The site on this bacterial phage tail assembly protein posed a problem of mixed chemistry. Its largely helical surface placed small nonpolar side chains among acidic residues and lysines, so a binder had to cover greasy patches while accommodating the charges beside them. The binder was a nanobody of 113 residues.

Target sequence: MEIKLSKEIEFEGKKYAELAIDLDELTGRDLVDAGVEASAITGRPVTDIDKTYQTCVAAKAAKVPPDMLFTLPARDFAKITSRVQNFLLSD

Starting nanobody: DVQLVESGGGLVQPGGSLRLSCAASESISGISLLAWYRQGPGEQRELVAVINNKGNAAYADSVKGRFTISRDNAKNMVYLLMSNLRPEDTAVYYCNRHEISPWGQGTQVTVSS

Predicted structure:
């Protein structure tokens, strides 16, 4: 899916106006690895409803660092993490 | 993009230890997540260990308790201390920044009696 950001953001010298988040291209390995990465951020085990986990999953799909996603406007961040949650929990 | 160069691999016996090193071409102090991955023959590359810029580390279940990731921001180095090595740890090991940096050539670790 492609998500148009509510405003252009700059992260580490690169500008973003939209993100391509291709969740269907991820493997089970990607989801497991995202959990390990999110645990390093939170300092605790994570679950499918943790925003940090959802952020790490989205980051893998978008091929950006999770730190970039944490800098997004709150509405954009909420939209992205909600879609990841739906992907993980819905059939 | 920061270049990451892996070294320190080799042939070890089961139960042995190795320390892998990852040298960065630029400062890593601003990079939040740095990680070690491994890839066995015909397998998908898998995350082994990750460390954030505050020193918090996390590990894949397969290596938890045996491997230790660390980073030295002053030296632009990331390390993986591998202990109690098993034949299933045999792989090419890679250092990367959340899979978005170019992959290096990796360093081969072979655990065999």

All structures and binding effects described here were predicted by computer, and none was measured at the bench. Numbering runs sequentially along each chain rather than following an antibody scheme. Each mutant was made from, and compared with, the current lead, initially the starting nanobody. Substitutions always refer to the binder.

## Mutant 1: I100P

In CDR3, I100 rested against target P65. Replacing it with proline was predicted to be neutral. The proline only grazed target K63, and binder E99 lost both a salt bridge to target K60 and an unfavorable approach to target D33, changes that may have offset each other.

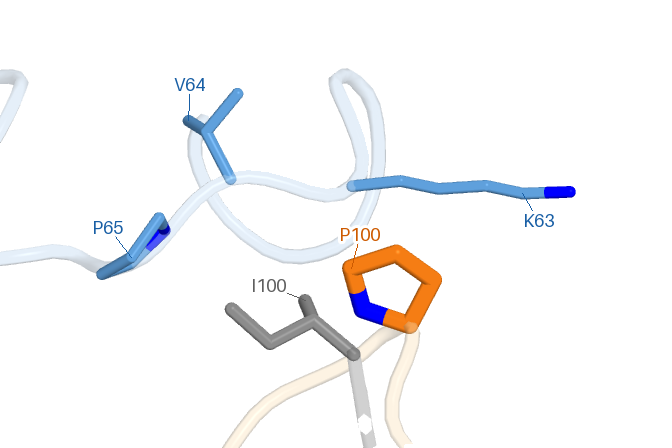
I100P near target K63, V64 and P65, with the old side chain gray, the new one orange and target residues blue. These views use one predicted model apiece and draw its polar contacts as dashes; only those that persist from model to model count as bonds in the text.

## Mutant 2: S32P

The CDR1 residue S32 formed a hydrogen bond with target D67. With proline there, predicted affinity hardly moved. The ring lay against D67 instead, suggesting that the serine's bond was replaceable.

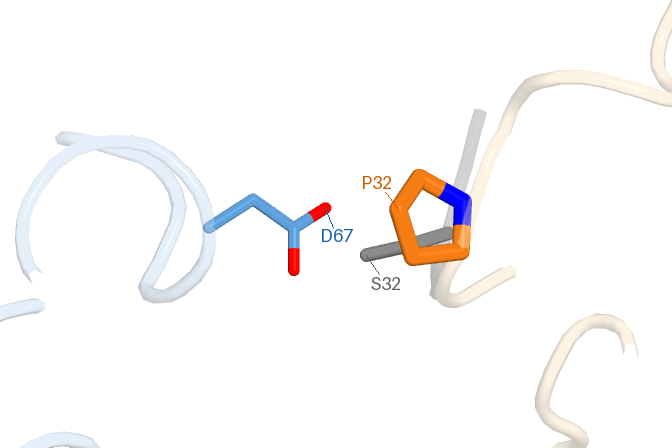
S32P beside target D67.

## Mutant 3: I100A

Alanine trimmed I100, the neighbor of target P65, to a methyl side chain. The modelled interaction stayed about as strong. A100 touched target V64 and P65, while binder Y37 and H98 gained contacts with target E37. Isoleucine's bulk appeared dispensable.

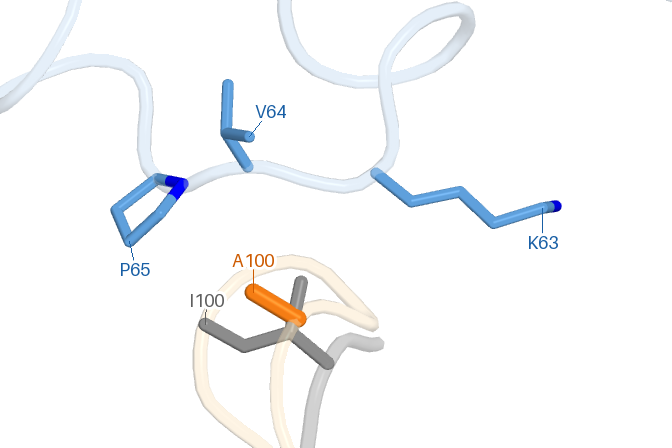
I100A with target K63, V64 and P65.

## Mutant 4: S32I, V50Y, I100L

These substitutions altered S32, bonded to target D67; V50 in CDR2, lying against target V36, E37 and A40; and I100, beside target P65. Predicted affinity fell sharply, and no reliable binding arrangement emerged. Tyrosine may have been too large to fit against the helix, but its effect was not isolated.

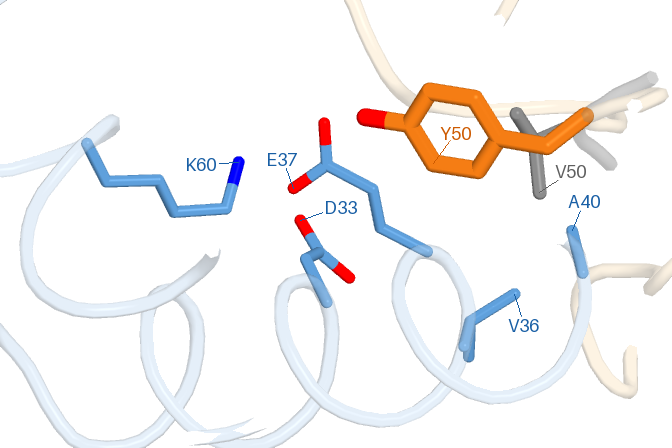
V50Y with target D33, V36, E37, A40 and K60.

## Mutant 5: L33I

Binder L33 in CDR1, which spanned target I41 and P66, became its isomer isoleucine. The change was predicted to be deleterious. I33 kept I41 but lost P66. Since the two side chains are similarly hydrophobic, shape probably mattered: isoleucine branches closer to the backbone.

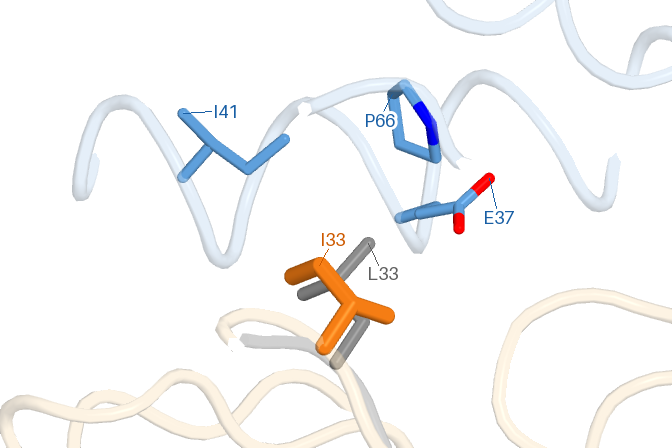
L33I with target E37, I41 and P66.

## Mutant 6: V50M, N56V, H98F

Before substitution, V50 covered target V36, E37 and A40, and N56 in CDR2 brushed target A40 and I41. H98 in CDR3 hydrogen-bonded to target E37 and touched target A59 and P66. The modelled interaction became much weaker, and the nanobody could not be placed with confidence. Crowding at position 50 was again plausible, though any of the three changes could have contributed.

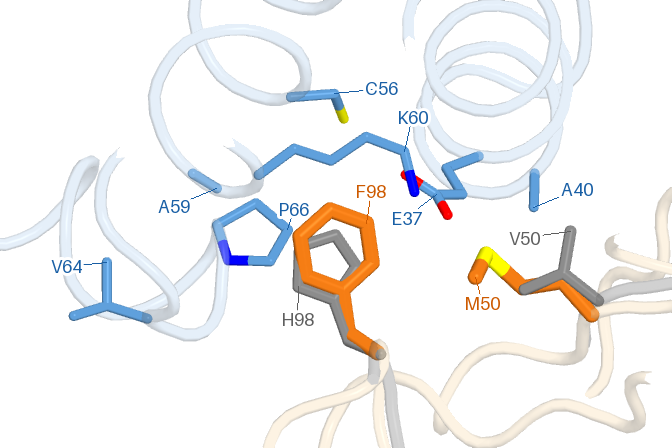
H98F and V50M among target E37, A40, C56, A59, K60, V64 and P66.

## Mutant 7: N52Y, A58L, Y59I

All three positions lay in CDR2. N52 hydrogen-bonded to the backbone of target A40, A58 sat against target V36, S39 and A40, and binder Y59 skimmed V36. Predicted affinity decreased steeply, leaving no dependable model of the complex. Enlarging two residues so close to the helix may have pushed the loop away.

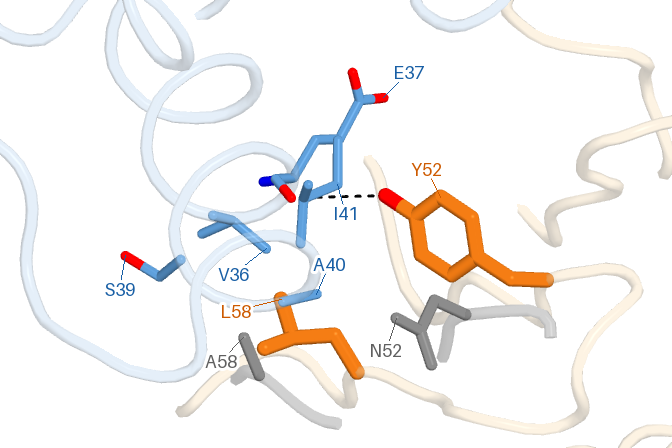
A58L and N52Y with target V36, E37, S39, A40 and I41.

## Mutant 8: I100N

Polar asparagine replaced I100 and its nonpolar contact with target P65. Predicted affinity rose, and this mutant became the current lead. N100 lay against target K63, and binder N56 settled onto target A40 and G43. Binder V50 lost target V36, while binder E99 moved clear of target D33. An amide may suit the lysine's surroundings, although proline had also relieved the D33 repulsion without benefit, so that relief seemed an incomplete explanation.

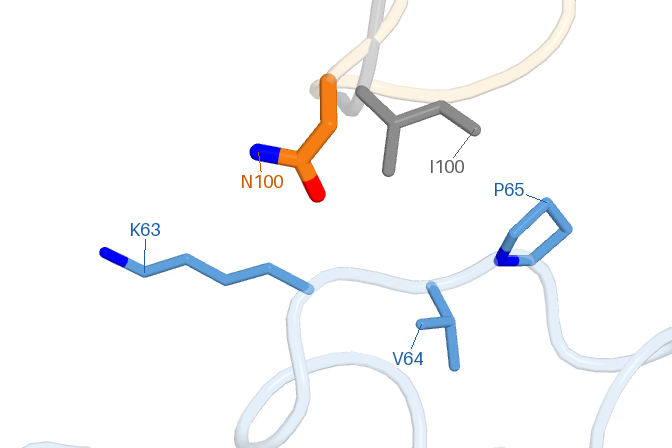
I100N with target K63, V64 and P65.

## Mutant 9: S32L

Leucine took the place of S32, the hydrogen-bond partner of target D67. The modelled interaction got stronger, and the substitution joined I100N in the current lead. L32 contacted target I41, D67 and F70 while bonding to D67 through its backbone. Binder R97 gained a salt bridge to D67 and binder L33 reached target E37, although N56 lost its new contacts. Leucine probably buried a nonpolar patch beyond the reach of serine or proline.

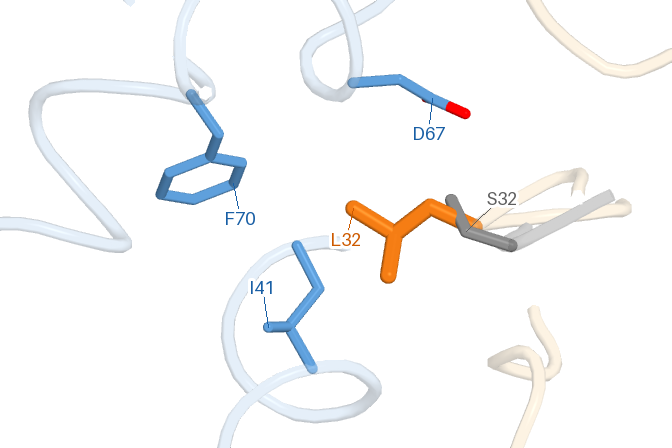
S32L with target I41, D67 and F70.

## Mutant 10: H98N

H98, which now rested on target V64 and P65, became asparagine. Predicted affinity was essentially unchanged, and the current lead stood. N98 made only glancing contact with P65, implying that the histidine's packing contributed little.

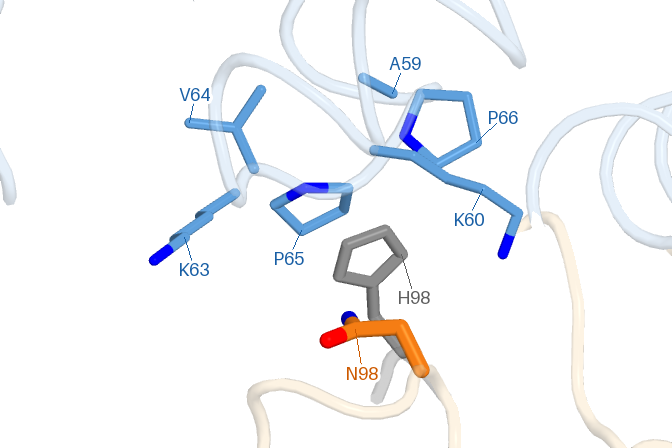
H98N among target A59, K60, K63, V64, P65 and P66.

## Mutant 11: L34M, N52S, H98N

L34 in CDR1 had no persistent target contact, N52 touched target A40 and bonded to its backbone, and H98 met target V64 and P65. Together the substitutions increased predicted affinity, and all three were carried forward. S52 kept the backbone bond, N56 regained target A40 and G43, M34 made no lasting contact, and N98 brushed P65. The smaller serine may have let CDR2 sit closer. H98N alone had been neutral, but the roles of the other two could not be separated.

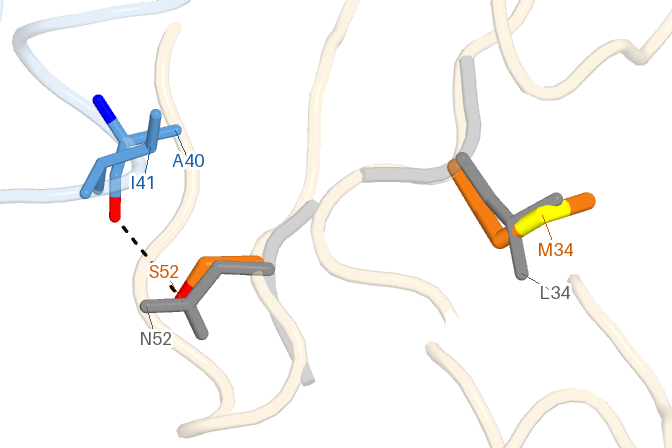
N52S and L34M with target A40 and I41.

## Mutant 12: Y59N

Binder Y59, in marginal contact with target V36, was changed to asparagine. This was predicted to be neutral and was not kept. N59 skimmed V36 too, while binder A58 lost target S39. The aromatic ring seemed to add little at this edge of the interface.

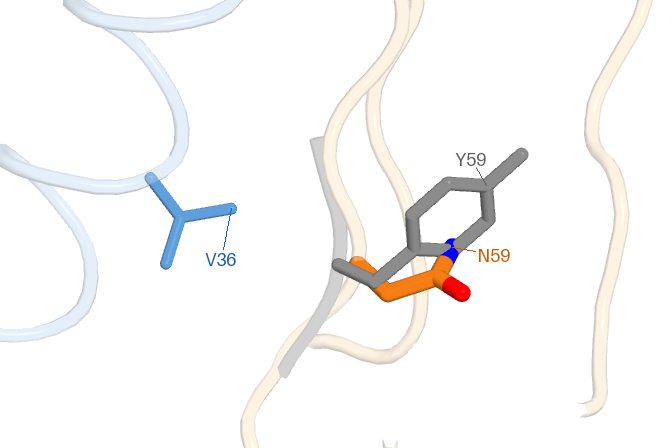
Y59N beside target V36.

## Mutant 13: L32H

Histidine replaced L32, which engaged target I41, D67 and F70. Predicted affinity fell a long way. H32 still touched I41 and bonded to D67, but the F70 contact disappeared, and binder R97 lost target P65 and its bridge to D67. A polar ring was probably a poor cover for the nonpolar patch.

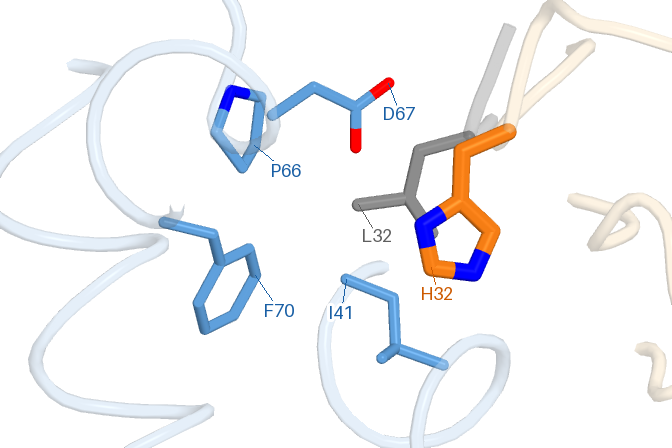
L32H with target I41, P66, D67 and F70.

## Mutant 14: L32P

The same leucine, with its packing and backbone bond to target D67, became proline. The substitution was predicted to be strongly deleterious. P32 touched only D67, while binder L33 lost target E37 and R97 lost target P65. Proline lacks both a backbone NH and leucine's reach, which may explain why it could stand in for serine earlier but not for leucine.

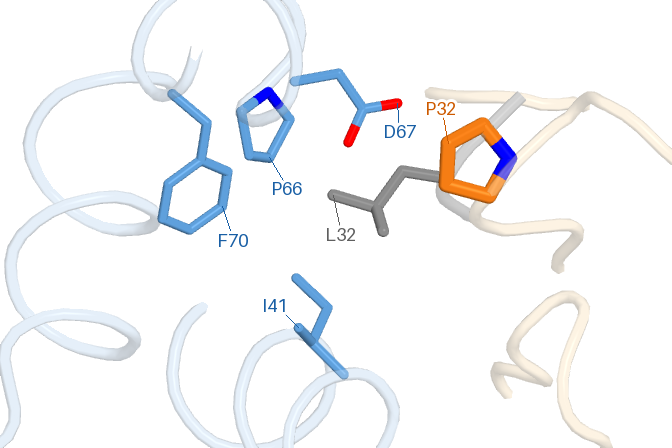
L32P with target I41, P66, D67 and F70.

## Mutant 15: L33A, S52R, N100S

Binder L33 had touched target E37 and I41, S52 had bonded to the target A40 backbone, and N100 had met target K63. The modelled interaction weakened greatly. A33 had no stable contact, S100 shifted to target P65, and N56 lost target A40 and G43. R52 exchanged the backbone bond for contact with A40 and I41 and a salt bridge to target D67. That bridge and several added framework contacts apparently could not offset the combined losses.

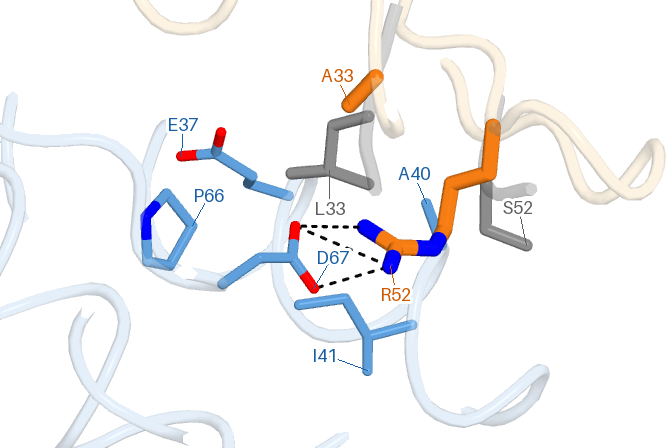
S52R and L33A with target E37, A40, I41, P66 and D67.

## Mutant 16: N56Y, A58G, N100G

N56 lay against target A40 and G43, A58 against target V36, S39 and A40, and N100 against target K63. With all three replaced, predicted affinity decreased. Y56 extended its contacts to target T42, but G58 scarcely met the helix and G100 had no regular partner. The glycines may have cost packing and loosened their loops, though no substitution was tested alone.

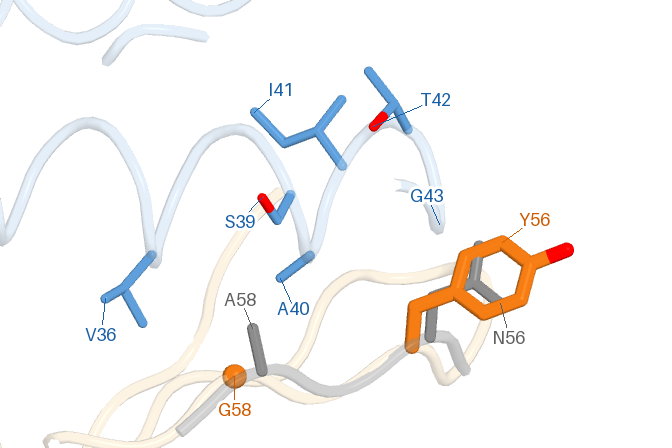
N56Y and A58G with target V36, S39, A40, I41, T42 and G43.

## Mutant 17: R97I

Isoleucine replaced R97 in CDR3, which bridged to target E12 and D67 and touched target P65. The modelled interaction got weaker. I97 made no sustained contact, presumably because a short, uncharged side chain could neither reach nor pair with the two carboxylates.

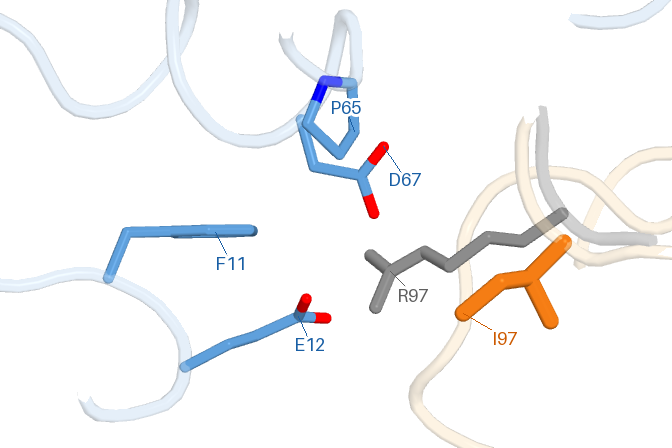
R97I with target F11, E12, P65 and D67.

## Mutant 18: G30K

Binder G30 in CDR1, at the fringe of target D67, became lysine. Predicted affinity held level, and the current lead was retained. K30 remained peripheral and formed no salt bridge, suggesting that a positive charge needed precise placement to help.

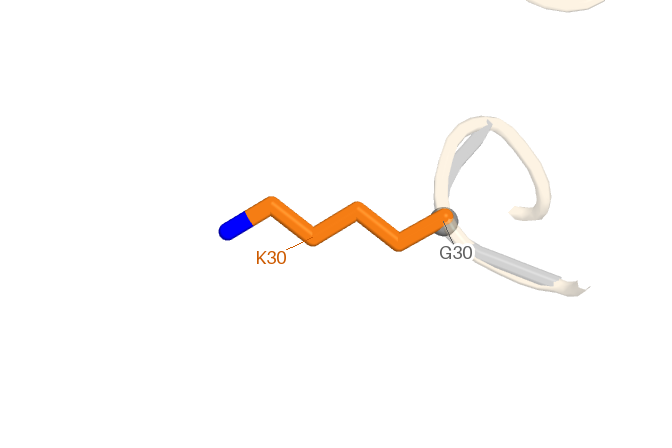
G30K, with no target residue near enough to be drawn.

## Mutant 19: L32H, N56T, R97I

These substitutions affected the contacts of L32 with target I41, D67 and F70, of N56 with target A40 and G43, and of R97 with target E12, P65 and D67. Predicted affinity dropped markedly. H32 kept only D67, T56 kept only A40, I97 lost its partners, and S52 lost its backbone bond. L32H and R97I had each been deleterious alone, so the effect of N56T remained unclear.

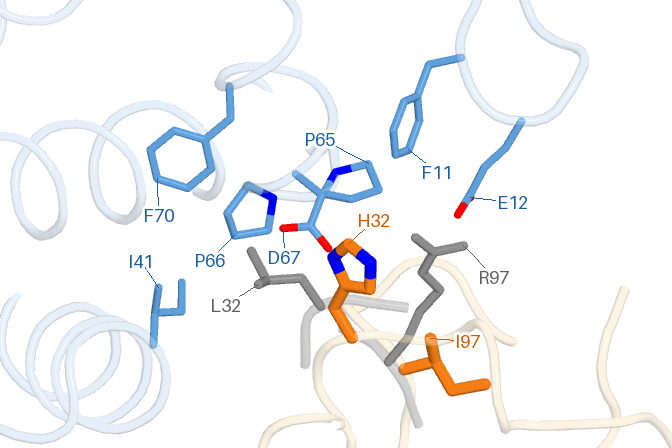
L32H and R97I with target F11, E12, I41, P65, P66, D67 and F70.

## The final design and the target's preferences

The best design was mutant 11, carrying S32L, L34M, N52S, H98N and I100N. Its interface was modelled with confidence, and its predicted affinity was far above that of the starting nanobody.

Final nanobody: DVQLVESGGGLVQPGGSLRLSCAASESISGILLMAWYRQGPGEQRELVAVISNKGNAAYADSVKGRFTISRDNAKNMVYLLMSNLRPEDTAVYYCNRNENSPWGQGTQVTVSS

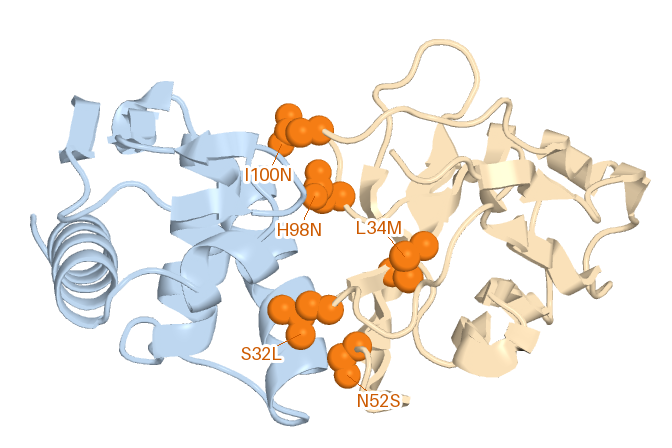
The whole final complex, with the target pale blue, the binder pale orange and side chains that differ from the start as orange spheres.

The predictions favored leucine at binder position 32, covering target I41 and F70 while its backbone bonded to target D67, and a second leucine at 33 against target E37 and I41. They favored arginine at binder position 97, pairing with target E12 and D67, and asparagine at 100 beside target K63. Along the target helix around V36 and A40, framework L47 and the compact CDR2 residues V50, S52, N56 and A58 carried the contact. Binder E99 paired with target K60 but remained close to the like charge of target D30, whereas binder positions 30, 59 and 98 tolerated the single changes tried.

The predictions argued against histidine or proline in place of binder L32, isoleucine at 33, and loss of the arginine at 97. Larger side chains at binder positions 50, 52 and 58 also looked unfavorable, although that evidence came only from combined substitutions.